User: The target is a streptococcal ribosomal RNA small subunit methyltransferase: MVDYGSQVLLNSLEFNQGETLLDLGCGYGPLGISLAKVQGIKPTMVDINNRAIDLAKQNANKNGVDADIYQSNIYEKVTGTFDHVISNPPIRAGKQVVHAIISESINYLNVGGDLTIVIQKNKVPQVQKRKWKKFSEMLRF
The starting nanobody, numbered sequentially, is: QVQLQESGGGLVQAGGSLRLSCAASGNPYDLIIMGWYRQAPGKEREFVAAIFSNGSTLYADSVKGRFTISRDNAKNTVYLQMNSLKPEDTAVYYCASLARAYWGQGTQVTVSS

Co-folded model of the target and the binder:
């Protein structure tokens, strides 16, 4: 099951076919894998936790998704730029992590690319990017 | 599409003050997060400050207490008030939209000793 923050992002996001995506803090892959399957985007998916990355690779394989999945501390090992950067950081990530996600994101976006992040109110103001569109695809995890 | 126009840069003595302005246009959702970045010669571009449409702010440690970011949502304008300026603040300052990535053309700030 996709958690609530990931479901909100999935319902709010619209991508063109073939656009590039960075799923920052991807966990076991609910965002990146879902978007690849539903909208045909090619995700790059990163997380600091190696066990999460192992699960994300397994889940991408189970769902027939082609993705670049690897360990990175936020943007540390990320190269290149993307049409979209998305993130649903856990509440325990802390203000410094959320600050870095926001302040550094523009260095990893193509001109006209967008940042979409779900943030709990008690740490940083919520950011909503786009008009909402619902997605009804089910994924196996 | 977002369009950004900076103004207010110039030459100022150390310890002085300067106020930068960024006139912005675009879809309101694209302007939710606005910021300032700077680039000194031979250095990488660095974050200075950001402001959300609800007024919340973020600052780089190097400018906290000296710089203040603000916005006037009615005018779609973002400001950077820079006080207690140091020669190390010398850079080209860029306005940026962060929710949809666009950069302004930059305005030079030079702080003389």
């Amino acid at each position: 099951m996709v958690d609530y923050g990931s479901q909100v992002l999935l319902n709010s996001l619209e991508f063109n076919q073939g656009e590039t995506l960075l799923d920052l803090g991807c966990g076991y892959g609910p965002l990146g894998i879902s978007l690849a399957k539903v909208q045909g985007i090619k995700p790059t998916m990163v997380d600091i936790n190696n066990r999460a990355i192992d699960l994300a690779k397994q889940n991408a394989n189970k769902n027939g998704v082609d993705a670049d999945i690897y360990q990175s501390n936020i943007y540390e090992k990320v190269t290149g730029t993307f049409d979209h950067v998305i993130s649903n950081p856990p509440i325990r990530a802390g203000k410094q992590v959320v600050h870095a996600i926001i302040s550094e994101s523009i260095n990893y976006l193509n001109v006209g690319g967008d940042l979409t992040i779900v943030i709990q109110k008690n740490k940083v103001p919520q950011v909503q990017k786009r008009k909402w569109k619902k997605f009804s695809e089910m994924l196996r995890f | 599409q977002v369009q950004l126009q900076e103004s207010g840069g110039g030459l100022v003595q150390a310890g002085g003050s300067l106020r930068l302005s960024c006139a912005a246009s675009g879809n309101p959702y694209d302007l939710i997060i606005m910021g300032w970045y700077r680039q000194a010669p031979g250095k990488e571009r660095e974050f200075v400050a950001a402001i959300f449409s609800n007024g919340s702010t973020l600052y780089a440690d190097s400018v906290k207490g000296r710089f203040t970011i603000s916005r006037d949502n009615a005018k779609n304008t973002v400001y950077l008030q820079m006080n207690s300026l140091k020669p190390e603040d010398t850079a080209v300052y860029y306005c940026a939209s962060l929710a949809r990535a666009y950069w302004g053309q930059g305005t030079q700030v030079t702080v003389s000793s």

Reply: Every structure and binding outcome here is computed, not measured.

User: The first mutant is T57A, in the binder's CDR2, where T57 has no steady target contact. Does it bind better or worse?

Reply: Better; predicted binding improves. A57 makes no steady contact either, but the pose shifts and the binder's S56 leaves target P125. The contacts don't explain the gain. T57A joins the parent sequence.

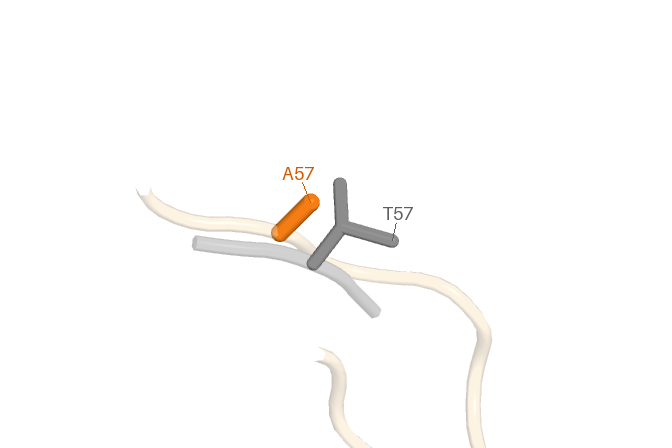
T57A, with no target residue near enough to draw; close-ups show old side chains in gray, new ones in orange and target residues in blue. Each close-up shows one of several predicted models, with close polar atoms joined by dashes; the discussion ignores those that don't recur across predictions.

User: I33 in CDR1 rests on target I102, and A96 in CDR3 grazes target I106. Does I33W with A96M bind more tightly than the parent sequence?

Reply: No; predicted binding is far weaker, with no reliable pose. Both side chains grow and may crowd the target helix, though either could be responsible.

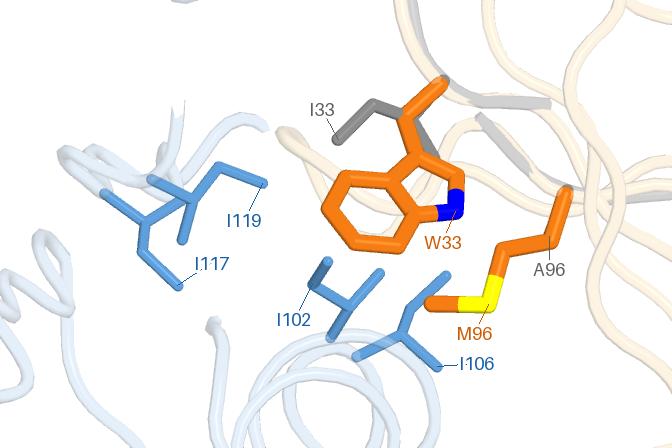
I33W and A96M overlaid on the parent's pose, with target I102, I106, I117 and I119.

User: L58 in CDR2 packs against target H99, and A99 in CDR3 makes a backbone hydrogen bond with target L115. Tell me if L58Y with A99L compromises binding.

Reply: It doesn't; it strengthens predicted binding. Y58 hydrogen-bonds to the backbone of target H99 and lies against H99 and S103. L99 keeps the backbone bond and reaches target L139 and F141. Both the added hydrogen bond and the nonpolar packing could help, and both substitutions are carried forward.

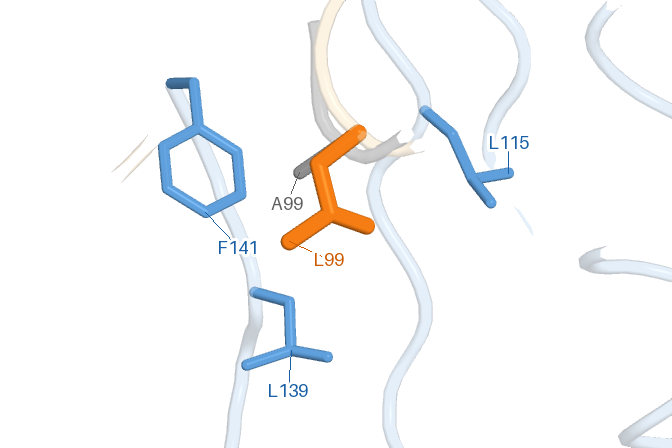
A99L, with target L115, L139 and F141.

User: D30 in CDR1 has no steady contact, while L99 has those just described. What does D30I with L99I do to binding?

Reply: It sharply weakens predicted binding, leaving no dependable pose. Losing the charge at 30 might disturb CDR1, or isoleucine might fit poorly at 99; this pair can't separate the two.

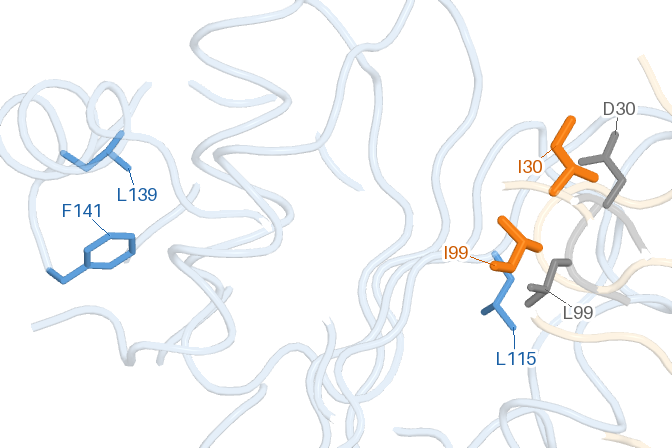
L99I and D30I, with target L115, L139 and F141.

User: Y29 in CDR1 touches target F141, and Y58 engages target H99 and S103. If I drop Y29T with Y58H from the panel, do I miss a better binder?

Reply: No, drop it; predicted binding declines steeply, and the pose is uncertain. Threonine lacks the aromatic ring and histidine lacks tyrosine's reach, so either contact could suffer.

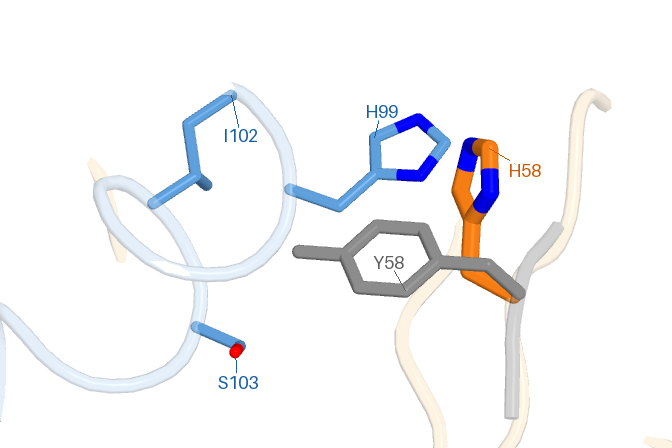
Y58H, with target H99, I102 and S103.

User: Is Y29F alone, at that same contact with target F141, better or worse?

Reply: Much worse in the prediction, with no trustworthy pose. Only the hydroxyl is removed, which suggests it matters, perhaps for the shape of CDR1. Y29 shows no hydrogen bond to the target that would explain this.

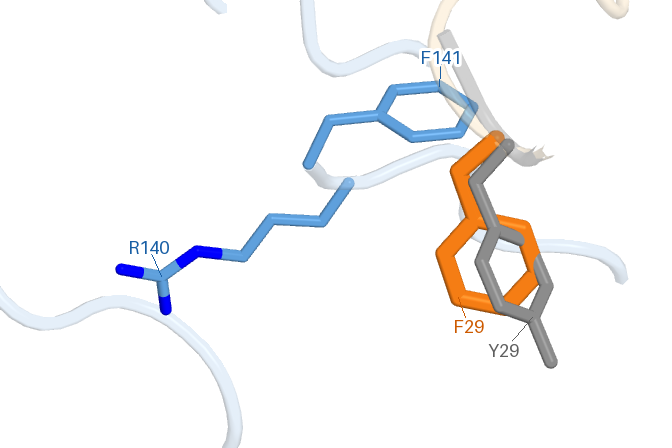
Y29F overlaid on the parent's pose, with target R140 and F141.

User: In CDR3, L98 packs against target I102, and L99 against target L139 and F141 while bonding to L115. Does L98I with L99V bind more tightly?

Reply: No, predicted binding is essentially unchanged. I98 still meets I102, and V99 keeps the backbone bond but loses L139 and F141. That packing therefore looks dispensable here, and branching near the backbone is tolerated at 99. The parent sequence stays.

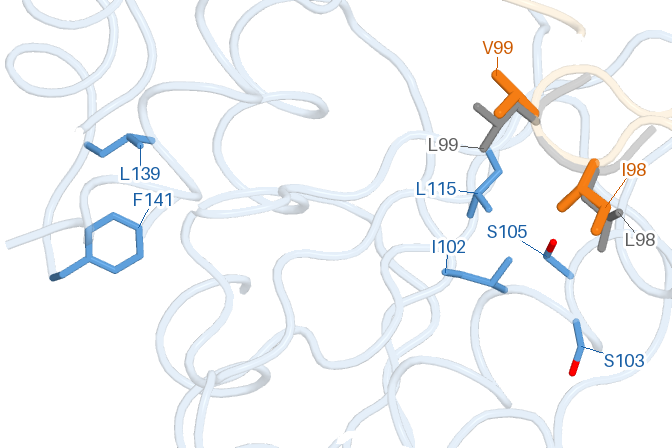
L99V and L98I, with target I102, S103, S105, L115, L139 and F141.

User: A96 and S97 in CDR3 only brush target I106. Tell me if A96W with S97I compromises binding.

Reply: Yes, predicted binding is badly compromised, and no convincing pose emerges. There may be little room beside the helix, or the larger residues may distort the base of CDR3. Both mutants that enlarge A96 fare poorly, though each has a second substitution.

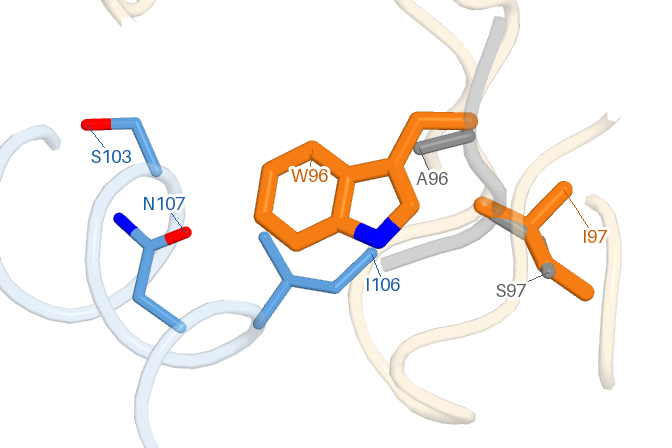
A96W and S97I overlaid on the parent's pose, with target S103, I106 and N107.

User: Y58 bonds to the backbone of target H99 and packs against H99 and S103. What does Y58Q do?

Reply: It greatly weakens predicted binding. Q58 still touches and hydrogen-bonds to H99, but the bond to its backbone and the packing on S103 are gone. A hydrogen bond alone seems insufficient; tyrosine's rigid ring probably covers the helix while placing its hydroxyl at the backbone.

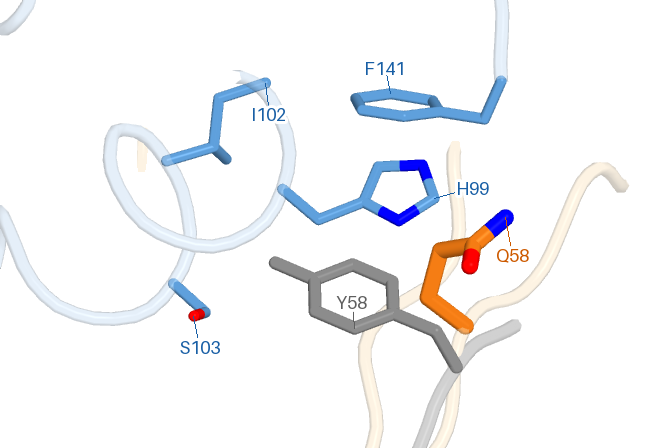
Y58Q, with target H99, I102, S103 and F141.

User: I32 in CDR1 lies against target F141, and S53 in CDR2 has no steady contact. Would skipping I32R with S53D mean missing a better binder?

Reply: Yes, keep it; it is predicted to bind better. Neither new residue contacts the target steadily, so the gain may come indirectly from the accompanying shift in pose, and neither can take the credit alone. Both enter the parent sequence.

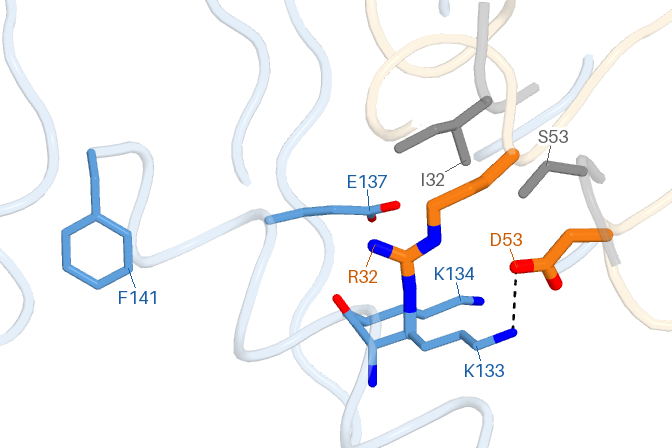
I32R and S53D, with target K133, K134, E137 and F141.

User: In this parent sequence, L99 has only its backbone bond with target L115. Is L99F better or worse?

Reply: Far worse; predicted binding drops. The L115 bond survives, but the pose shifts, Y58 loses a hydrogen bond to the backbone of target S103, and L98 leaves target I106. The ring probably needs room that it gets only by unseating the binder from the helix.

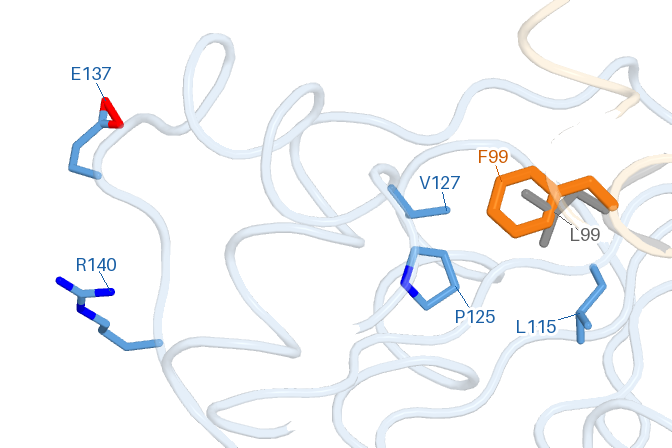
L99F, with target L115, P125, V127, E137 and R140.

User: Does L99Y, at the same backbone pairing with target L115, bind more tightly than the parent sequence?

Reply: No; predicted binding is much weaker. Again the backbone bond holds while the pose moves and L98 loses target I106. Both aromatic substitutions point to a poor fit for rings here.

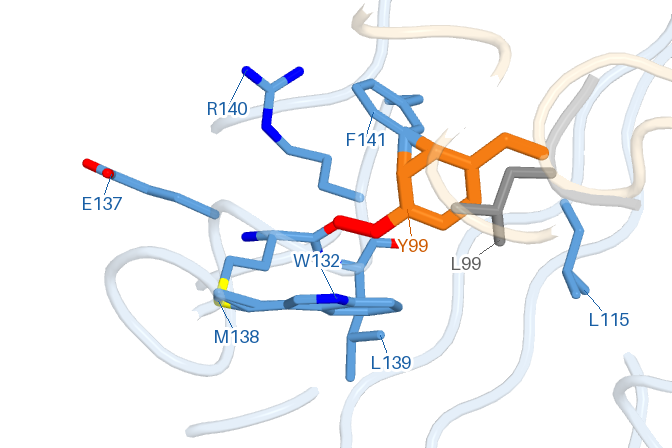
L99Y, with target L115, W132, E137, M138, L139, R140 and F141.

User: A101 in CDR3 nestles against target I106 and L109, and its backbone bonds to target G112 and G113. Tell me if A101Y compromises binding.

Reply: Yes, severely in the prediction, which finds no reliable pose. Alanine's methyl group likely fills a tight space, where tyrosine would push the paired backbones apart.

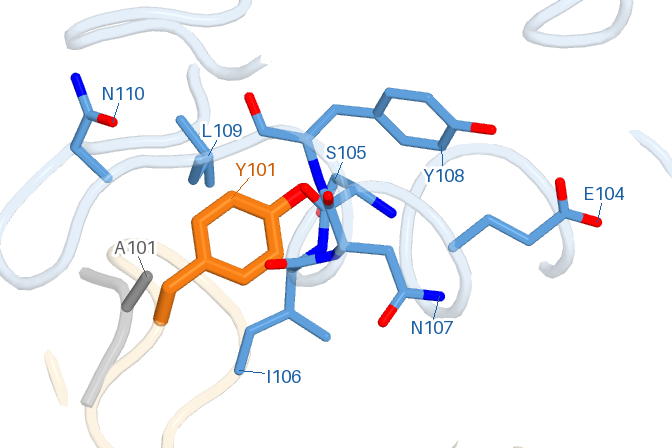
A101Y overlaid on the parent's pose, with target E104 through N110.

User: F52 in CDR2 packs against target I102, and L99 pairs with target L115. What does F52Y with L99A do?

Reply: It weakens predicted binding. Y52 barely reaches I102, and A99 keeps the backbone bond. The pose shifts, Y58 loses its bonds to the backbone of target H99 and S103, and L98 leaves target I106. The added hydroxyl may suit this nonpolar contact poorly, or alanine may support the pose less well than leucine.

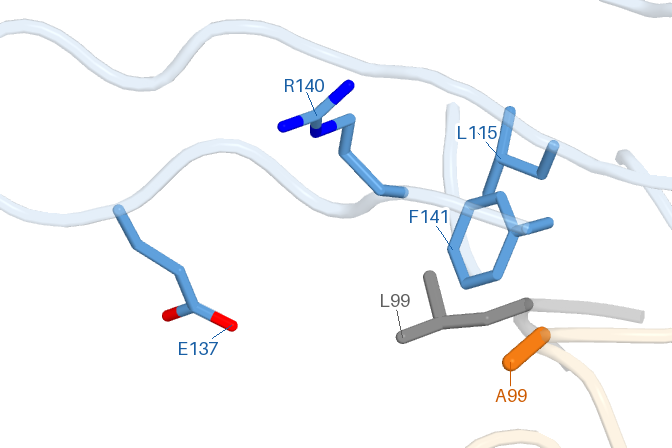
L99A, with target L115, E137, R140 and F141.

User: L98 lies on target I102 and I106, and Y102 in CDR3 on target V111 and G112. Would dropping L98V with Y102S cost me a better binder?

Reply: No; predicted binding falls steeply, with no dependable pose. Both side chains shrink, probably giving up packing on the helix and the adjoining loop, in unknown proportions.

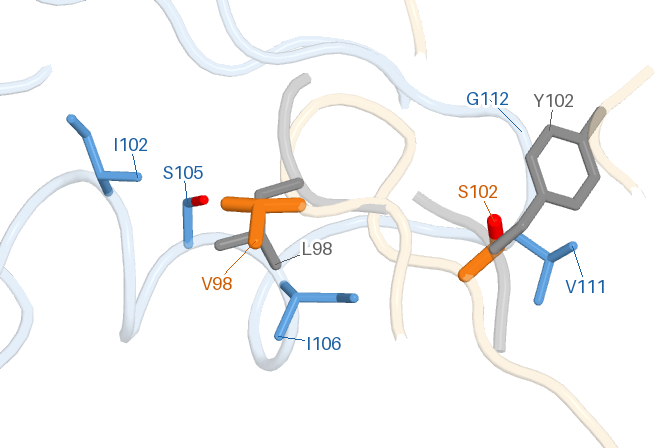
L98V and Y102S overlaid on the parent's pose, with target I102, S105, I106, V111 and G112.

User: S97 grazes target I106, and L98 covers target I102 and I106. Is S97D with L98I better or worse?

Reply: Far worse by prediction, and the pose is uncertain. L98I is tolerated alongside L99V in an earlier parent sequence, so suspicion falls on S97D, which could put a charge beside nonpolar I106. The different background leaves that unproven.

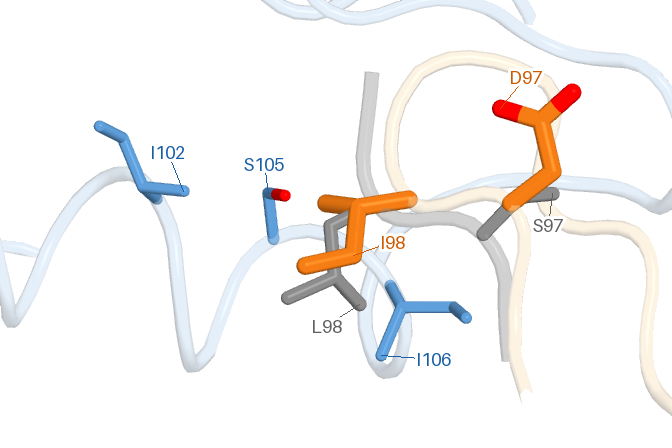
L98I and S97D, with target I102, S105 and I106.

User: S56 in CDR2 has no steady contact, and Y102 rests on target V111 and G112. Does S56R with Y102N bind more tightly?

Reply: No; predicted binding is far weaker, with no convincing pose. Both mutants that remove the binder's Y102 ring do badly, suggesting that its packing matters. Neither isolates it, and R56 might also be repelled by the target's basic residues.

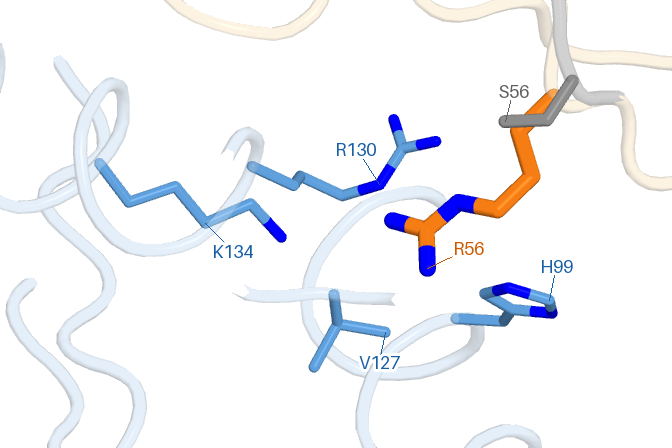
S56R overlaid on the parent's pose, with target H99, V127, R130 and K134.

User: Which design is best overall, and what does this target want?

Reply: The best carries I32R, S53D, T57A, L58Y and A99L. It has a confidently modelled interface and is predicted to bind far better than the start: QVQLQESGGGLVQAGGSLRLSCAASGNPYDLRIMGWYRQAPGKEREFVAAIFDNGSAYYADSVKGRFTISRDNAKNTVYLQMNSLKPEDTAVYYCASLLRAYWGQGTQVTVSS

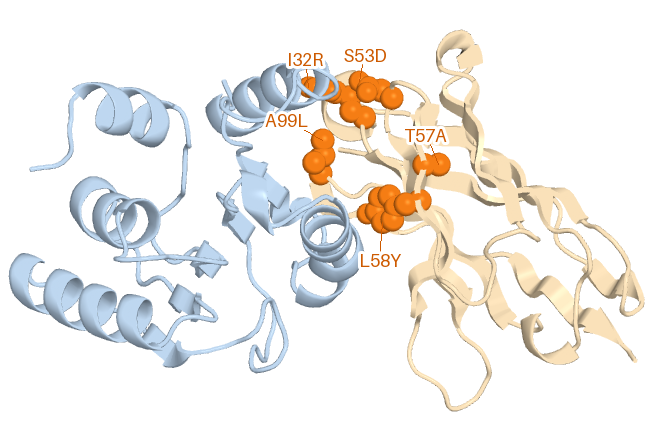
The final complex, with the target pale blue, the binder pale orange and side chains that differ from the start as orange spheres.

The predictions favor a binder that covers the target helix from H99 to I106 and pairs its CDR3 backbone with the nearby strand. On the helix, target I102 takes the binder's nonpolar I33, F52 and L98, while target I106 takes L98, A101 and framework Y37 and W103. Framework F47 rests on target S103, and Y37 bonds to that residue's backbone. Tyrosine is favored at binder position 58, where it packs on target H99 and S103 and bonds to the backbone of both.

Along the strand, the backbones of the binder's L99 and A101 bond to target L115, G112 and G113. The binder's R100 forms a salt bridge with target D114, and its Y102 covers target V111 and G112. The predictions favor a medium aliphatic side chain at binder position 99, a small one at 101 and the tyrosine at 29, although Y29 makes no steady contact in the final pose.

They disfavor aromatic rings at binder positions 99 and 101, and glutamine at 58. Less certainly, since these substitutions come in pairs, they argue against bulk at 33, 96 and 97, charge at 97, and small polar residues at 102. Positions without steady contacts also deserve attention, because substitutions there can shift the pose and improve predicted binding.